# Designing an antibody Fv against a precorrin-2 dehydrogenase family protein

The target is a precorrin-2 dehydrogenase/sirohydrochlorin ferrochelatase family protein from Thiomicrorhabdus chilensis.

Target sequence: MEHLPILVNLKGKHCLVVGGGEEAANKADLLIRAGAILTVIAPHMSEAMRKHLSAGHIVWDIEQFSAEAMSHVPRPCFVVSVAENASINRAVARYCQQHHILVSLLGEREQSNFLFFNED

Starting Fv, numbered sequentially along each chain: VH: QVQLQESGGGLVNLGGSMTLSCVASGFTLSRYRMSWVRQTPEKTLELVAAISAILAVKYYPDTLKGRVTISRDNAKKTLYLQMSSLNFEDTALYYCARDNQEILSLYYWGQGTTVTVSS VL: DIELTQSPPSLPVSLGDQVSISCRSSQSLVDSDGYNYLHWYLQKPGQSPKLVIYKASDRASGVPDRFSGSGSGTDFTLKISRVAAEDLGLYFCSQRLGTFTTFGSGTKLEIK

The predicted pose of the binder on its target:
Amino acid sequence: MEHLPILVNLKGKHCLVVGGGEEAANKADLLIRAGAILTVIAPHMSEAMRKHLSAGHIVWDIEQFSAEAMSHVPRPCFVVSVAENASINRAVARYCQQHHILVSLLGEREQSNFLFFNED
Amino acid sequence: QVQLQESGGGLVNLGGSMTLSCVASGFTLSRYRMSWVRQTPEKTLELVAAISAILAVKYYPDTLKGRVTISRDNAKKTLYLQMSSLNFEDTALYYCARDNQEILSLYYWGQGTTVTVSS
Amino acid sequence: DIELTQSPPSLPVSLGDQVSISCRSSQSLVDSDGYNYLHWYLQKPGQSPKLVIYKASDRASGVPDRFSGSGSGTDFTLKISRVAAEDLGLYFCSQRLGTFTTFGSGTKLEIK
Repeated sequence: MEHLPILVNLKGKHCLVVGGGEEAANKADLLIRAGAILTVIAPHMSEAMRKHLSAGHIVWDIEQFSAEAMSHVPRPCFVVSVAENASINRAVARYCQQHHILVSLLGEREQSNFLFFNED
Repeated sequence: QVQLQESGGGLVNLGGSMTLSCVASGFTLSRYRMSWVRQTPEKTLELVAAISAILAVKYYPDTLKGRVTISRDNAKKTLYLQMSSLNFEDTALYYCARDNQEILSLYYWGQGTTVTVSS
Repeated sequence: DIELTQSPPSLPVSLGDQVSISCRSSQSLVDSDGYNYLHWYLQKPGQSPKLVIYKASDRASGVPDRFSGSGSGTDFTLKISRVAAEDLGLYFCSQRLGTFTTFGSGTKLEIK
């Protein structure tokens, strides 16, 4: 068994999404419905993600991801990276590996610790 | 109910240092980008410093780097601006400002605190 | 830095006049979401700046419909169709593309 399916209750748990596009908004929706306290790091945000912001479900940091700046962020239990820039996704992966944080990376199944349902 | 109150301005000698404070209420300080903007006697508005939300990334104009520091104390709900090596061009009215994230603008402004650099 | 060239620097008017203020950006202000991140502020004497128009054309809350914004890319205009006494003051354009805010030099709207 390569992957173990689990049901996770994220109520009150901090999660991080890196990226602001439509795929990031889809992942954010799943985390929000699981009860997560969600921080989104992105320089830009799609209309779908702005709906999550307007509803009060996310905290948006209007920045590119920087591993150096993560010392100011409460430790997330899950990280999802869907940034358009592959170098950003790699920086997120290295940060999560170094700090033993579970990460899901767009297009990088081998480097991801978890996947969402309905991912191929 | 968002309120911003600047303080710490006044008269300062050329080459001196000072710290401005901005007490914030009605919101969680670390959830929003905060900025210091100054208005010169010629009424020109200039960004002096900004600090991002959770990541606390700090931004300074190139002309001010090395002598200006933005910081915040989330427990005291206070934003700070430290300035050193002050010159006459630093004479201005200094505003604390917060973004409205839905429209991406500096929407909330304090009343300002005046810094006057003299010899 | 994105430079904003604002004109005119002073705009003497009579109440009821229609006026226009111009702002030109050194770079396109269209973001990847298709919006122009150009804002307009009014600063009345003794007050802090207040948002009038955001994203080039949208009126801020409480702003009368005599205010309108237009333009795209690098050239932007604020129009006031019937200037009222409460519209007098100093107008600034401002850009928010990315994280580094810059401002135009200002236009003083005042009685002739």

All structures and binding effects here are predictions from computer models, not measurements.

1. What does heavy-chain Ile54Glu + Val57Lys + Asp99Val do to the starting design? Prediction: computed binding drops sharply. Originally, Ile54 rests against target Val59 and Val73, Val57 meets target Glu63, and Asp99 grazes target Ile62. The variant cannot be placed reliably, so we can only infer that Glu54 may dislike hydrophobic neighbours and the nearby target Asp61. The starting design remains the current lead.

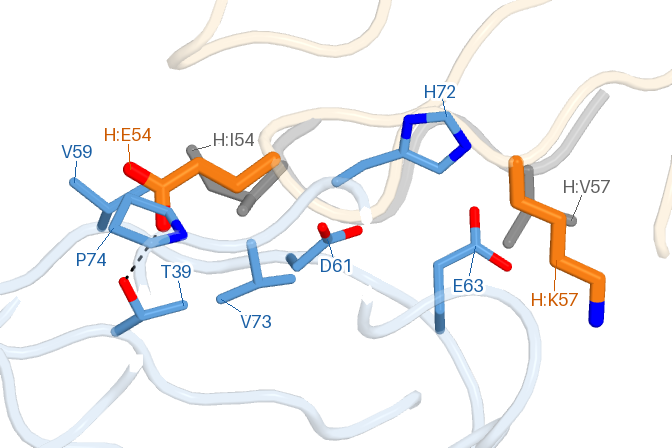
Heavy-chain Ile54Glu + Val57Lys near target Val59, Glu63 and Val73, with old side chains gray, new ones orange and target residues blue. These views use one predicted model apiece and draw its polar contacts as dashes; some don't hold up in repeat predictions, and the text doesn't count them.

2. What about heavy-chain Val57Lys with light-chain Thr99Asn + Phe100Trp? Prediction: computed binding goes up. Lys57 keeps valine's contact with target Glu63 and adds a salt bridge, a plausible but unisolated source of the gain. Asn99 only brushes that glutamate, Trp100 makes no lasting contact, and heavy-chain Ser52 loses its hydrogen bond to target Asp61. All three swaps carry forward.

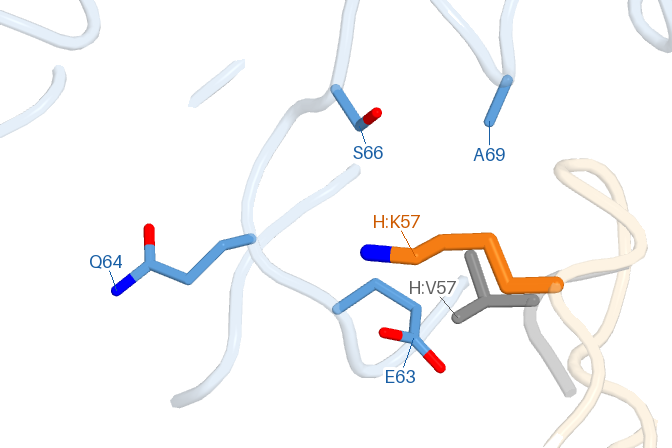
Heavy-chain Val57Lys beside target Glu63, Gln64 and Ala69.

3. How does heavy-chain Ala53Asn + Ile54Glu + Leu55Ile fare? Prediction: it is expected to bind far more weakly. In the current lead, all three positions hydrogen-bond through the backbone to target Asp61. New side chains might disturb that close fit, but no dependable model of the variant shows how. The swaps are dropped.

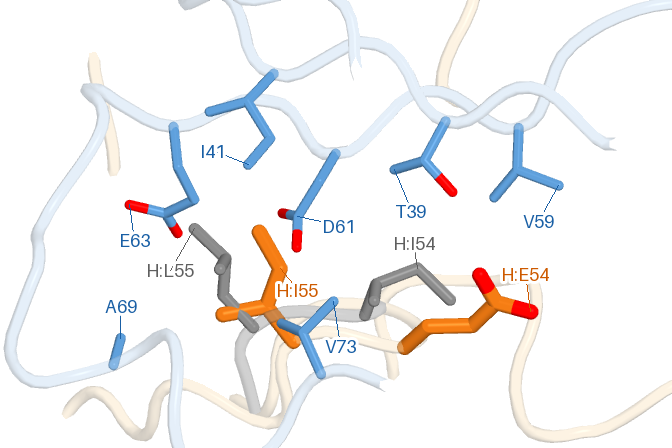
Heavy-chain Ile54Glu + Leu55Ile, laid onto the earlier design's pose, near target Ile41, Asp61 and Val73.

4. What follows from heavy-chain Leu55Val + Tyr59Phe? Prediction: a large fall in computed binding. Val55 keeps leucine's partners, but Phe59, lacking tyrosine's hydroxyl, loses both its hydrogen bond and its packing with target Glu63. The salt bridge from heavy-chain Arg33 to that glutamate also disappears, so a disrupted polar network may be responsible. The current lead stays.

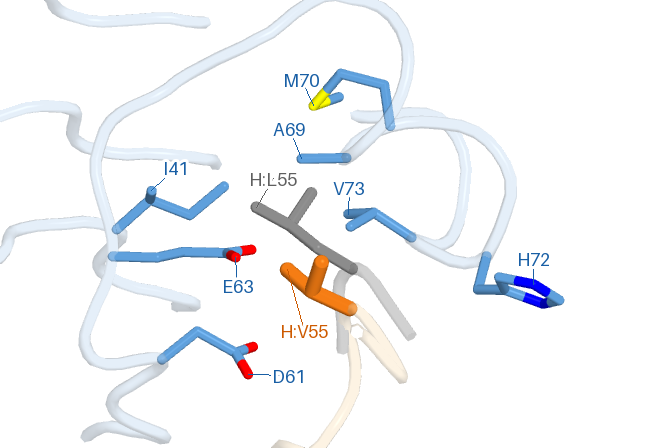
Heavy-chain Leu55Val among target Ile41, Asp61, Glu63 and Ala69.

5. And heavy-chain Arg33Tyr + Leu55Ile + Leu104Ile? Prediction: computed binding goes down steeply. Uncharged Tyr33 forfeits the salt bridge to target Glu63, Ile55 trades that glutamate for target Val73, and heavy-chain Tyr59 stops packing against it. Ile104 adds target Ile62 to its Trp60 contact, apparently too little compensation. None is kept.

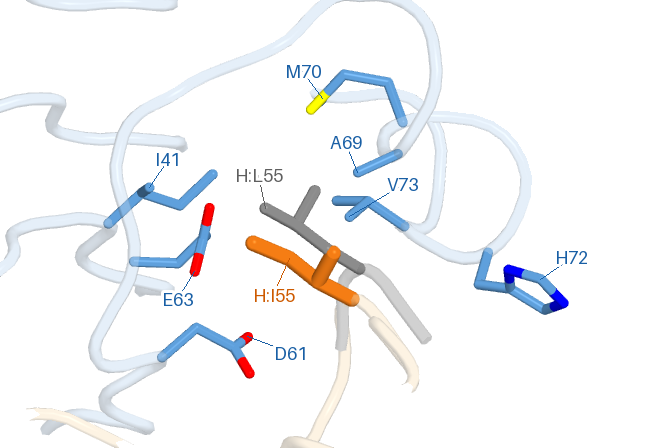
Heavy-chain Leu55Ile with target Ile41, Glu63 and Val73.

6. What happens with light-chain Ser32Tyr + Asn99Ile? Prediction: computed binding holds about level. Tyr32 lies against target His44, which serine only skims, and Ile99 exchanges a faint touch on target Glu63 for packing with Ile62. More contact need not bring a benefit, and the current lead stands.

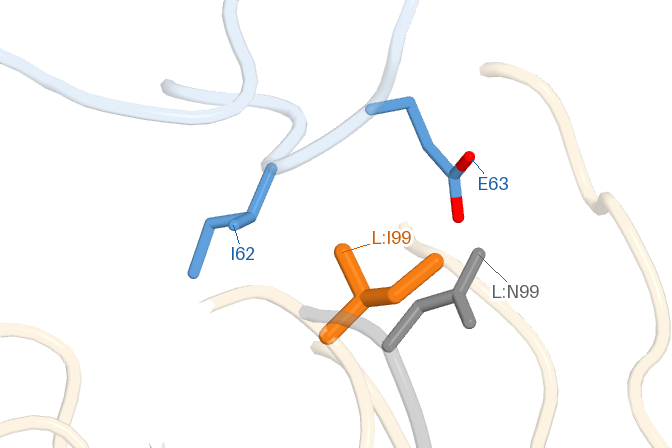
Light-chain Asn99Ile beside target Ile62 and Glu63.

7. Where does heavy-chain Arg31Asn + Ile54Val with light-chain Gly98Met take us? Prediction: the Fv is predicted to bind more tightly. Asn31 meets target Val59 as arginine does. The smaller Val54 lets go of that valine but retains target Val73 and the backbone bond to Asp61, while Met98 finds no stable partner. These contacts do not explain the gain. All three swaps join the current lead.

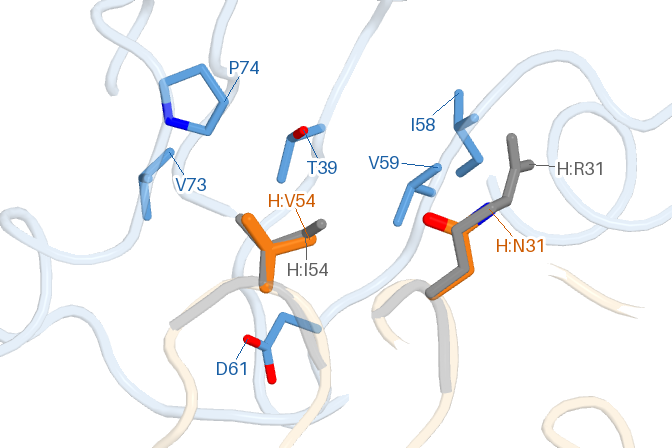
Heavy-chain Arg31Asn + Ile54Val near target Val59, Asp61 and Val73.

8. What comes of heavy-chain Gln101Met with light-chain Leu97Asp? Prediction: little change in computed binding. Met101 replaces a hydrogen bond to the backbone of target Trp60 with nonpolar contact on Trp60 and Ile62, while Asp97 does not engage. Light-chain Met98 reaches target Pro43, but light-chain contacts with target His44 thin out. Gains and losses may cancel, and neither swap is retained.

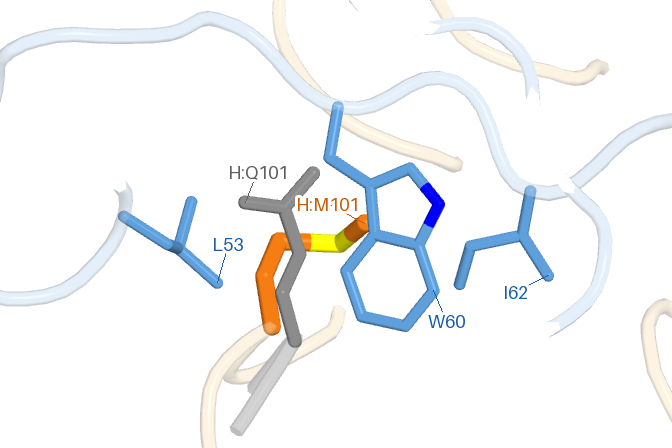
Heavy-chain Gln101Met beside target Leu53, Trp60 and Ile62.

9. How about heavy-chain Leu55Phe + Glu102Val with light-chain Ser32Arg? Prediction: computed binding is about the same. The larger Phe55 additionally reaches target Phe65, Ser66, Met70 and Val73. Val102 gives up hydrogen bonds to target Arg50 and Ser54 to lean on Leu53, and Arg32 forms a salt bridge with target Glu84. The effects may offset each other, and the current lead is unchanged.

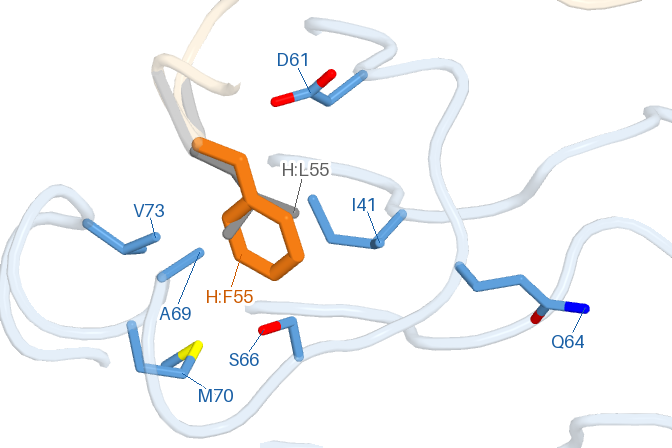
Heavy-chain Leu55Phe among target Ile41, Ser66, Met70 and Val73.

10. What does heavy-chain Asn31Leu with light-chain Asp31Thr do? Prediction: computed binding falls a long way. Leu31 still touches target Val59. Thr31 stays against target His44 but lacks aspartate's hydrogen bond, and light-chain Ser32 loses its bond to the same histidine. This suggests that His44 favors polar partners, though neither swap is tested alone. Both are discarded.

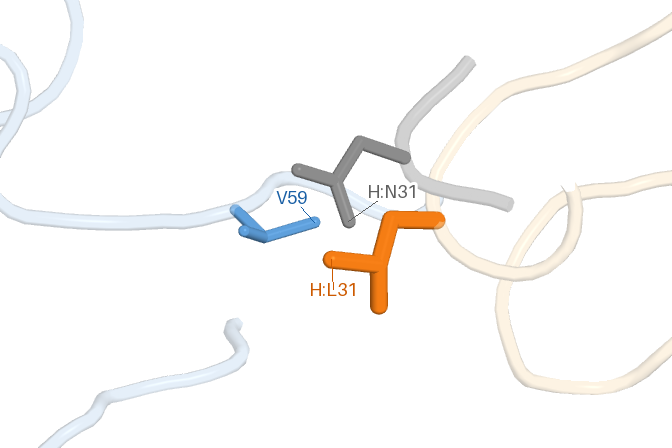
Heavy-chain Asn31Leu next to target Val59.

11. What should we expect of light-chain Ser32Arg + Ala56Val? Prediction: computed binding rises. In place of serine's hydrogen bond, the long Arg32 lies along target His44 and pairs its charge with Glu84. Val56 has no persistent contact, while light-chain Tyr35 gains a hydrogen bond to target Glu47 and light-chain Lys55 no longer sits near the like-charged target Arg50. Better charge matching may explain the result. Both swaps are adopted.

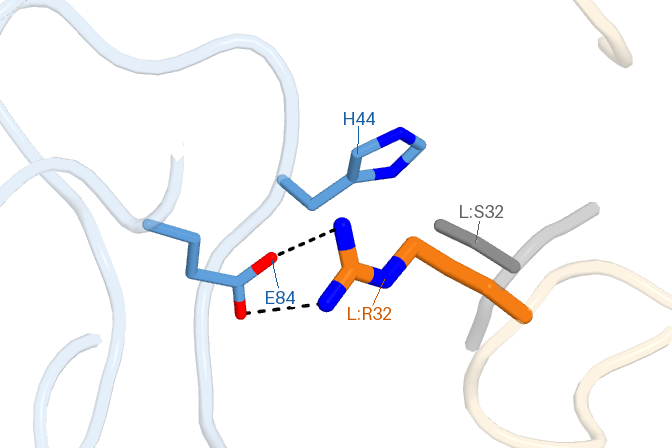
Light-chain Ser32Arg with target His44 and Glu84.

12. How does heavy-chain Arg33Tyr + Leu55Phe + Glu102Val compare? Prediction: it is modelled to bind more weakly. Phe55 again broadens its reach, but Tyr33 cannot form the salt bridge to target Glu63, nor Val102 the hydrogen bond to target Ser54. Heavy-chain Lys57 also loses its bond to the backbone of target Gln64. Polar losses seem to outweigh added packing, and the current lead stays.

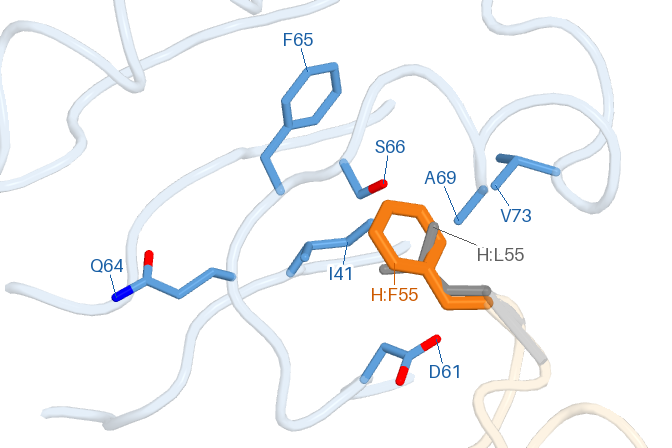
Heavy-chain Leu55Phe near target Ile41, Phe65 and Ala69.

13. What if the swaps are heavy-chain Leu55Phe + Gln101Met + Glu102Val? Prediction: computed binding hardly moves. Phe55 spreads to target Phe65 and Met70, Met101 covers target Trp60 and Ile62, and Val102 meets target Leu53. Heavy-chain Arg33 and Lys57 both lose their salt bridges to target Glu63, a cost that the hydrophobic contacts perhaps repay. Nothing carries forward.

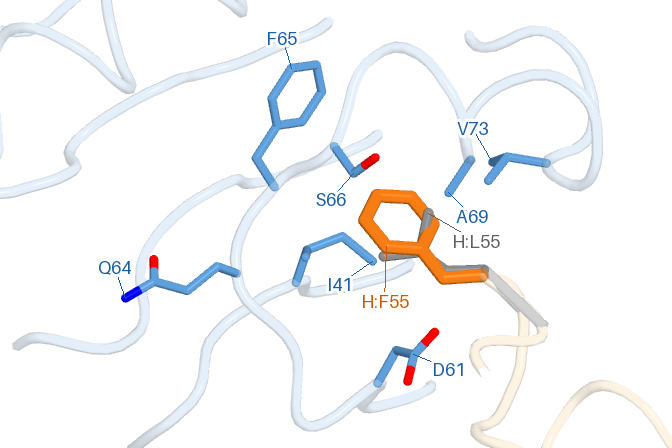
Heavy-chain Leu55Phe beside target Phe65, Ser66 and Val73.

14. And heavy-chain Leu55Phe + Glu102Val with light-chain Leu97Asp? Prediction: computed binding goes down. Phe55 and Val102 sit as in step 13, and Asp97 remains unengaged. Heavy-chain Lys57 loses its salt bridge to target Glu63 and its hydrogen bond to Gln64. New light-chain contacts with target Pro43, His44 and Arg50 apparently fail to compensate, and the swaps are left behind.

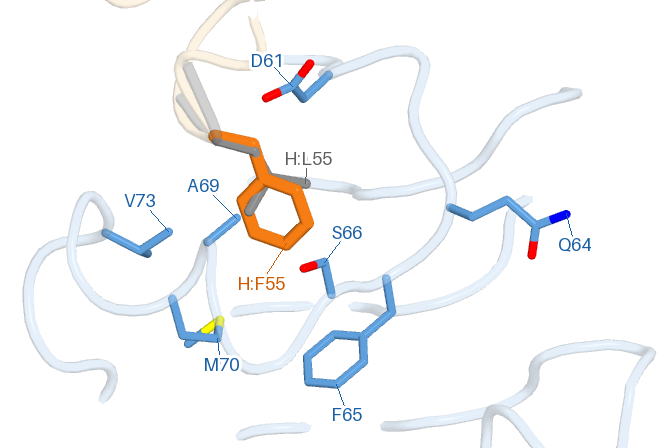
Heavy-chain Leu55Phe among target Phe65, Ala69 and Met70.

The best design overall comes from step 11 and is predicted to bind far more tightly than the start. It carries heavy-chain Arg31Asn + Ile54Val + Val57Lys and light-chain Ser32Arg + Ala56Val + Gly98Met + Thr99Asn + Phe100Trp.

Final sequence: VH: QVQLQESGGGLVNLGGSMTLSCVASGFTLSNYRMSWVRQTPEKTLELVAAISAVLAKKYYPDTLKGRVTISRDNAKKTLYLQMSSLNFEDTALYYCARDNQEILSLYYWGQGTTVTVSS VL: DIELTQSPPSLPVSLGDQVSISCRSSQSLVDRDGYNYLHWYLQKPGQSPKLVIYKVSDRASGVPDRFSGSGSGTDFTLKISRVAAEDLGLYFCSQRLMNWTTFGSGTKLEIK

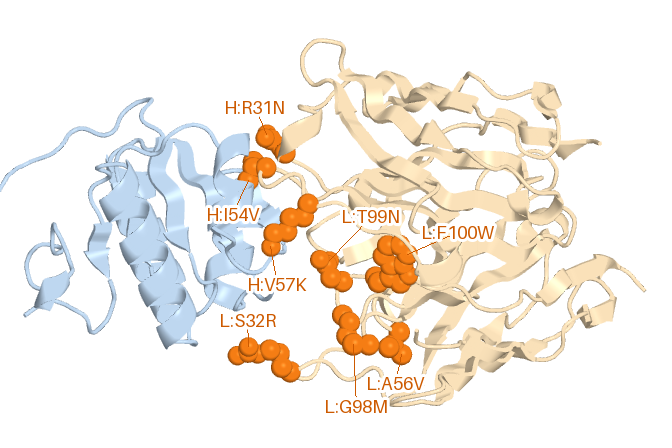
The final complex, with the target pale blue, the binder pale orange and side chains that differ from the start as orange spheres.

So what does this target want? The predictions favor heavy-chain Ala53, Val54 and Leu55, nonpolar residues that hold target Asp61 through backbone hydrogen bonds and together cover target Ile41, Ala69 and Val73. Around target Glu63 they favor positive charges and a hydroxyl, supplied by heavy-chain Arg33, Lys57 and Tyr59. Heavy-chain Gln101 and Leu104 give target Trp60 a backbone hydrogen bond and a hydrophobic neighbour. On the light chain, they favor keeping Asp31 and placing a long, positive Arg32 by target His44 and Glu84.

The predictions discourage glutamate at heavy-chain 54, valine or isoleucine at heavy-chain 55, and removing the partners of target Glu63, although each warning rests on combined swaps. Trading polar bonds for more hydrophobic contact leaves computed binding level at best.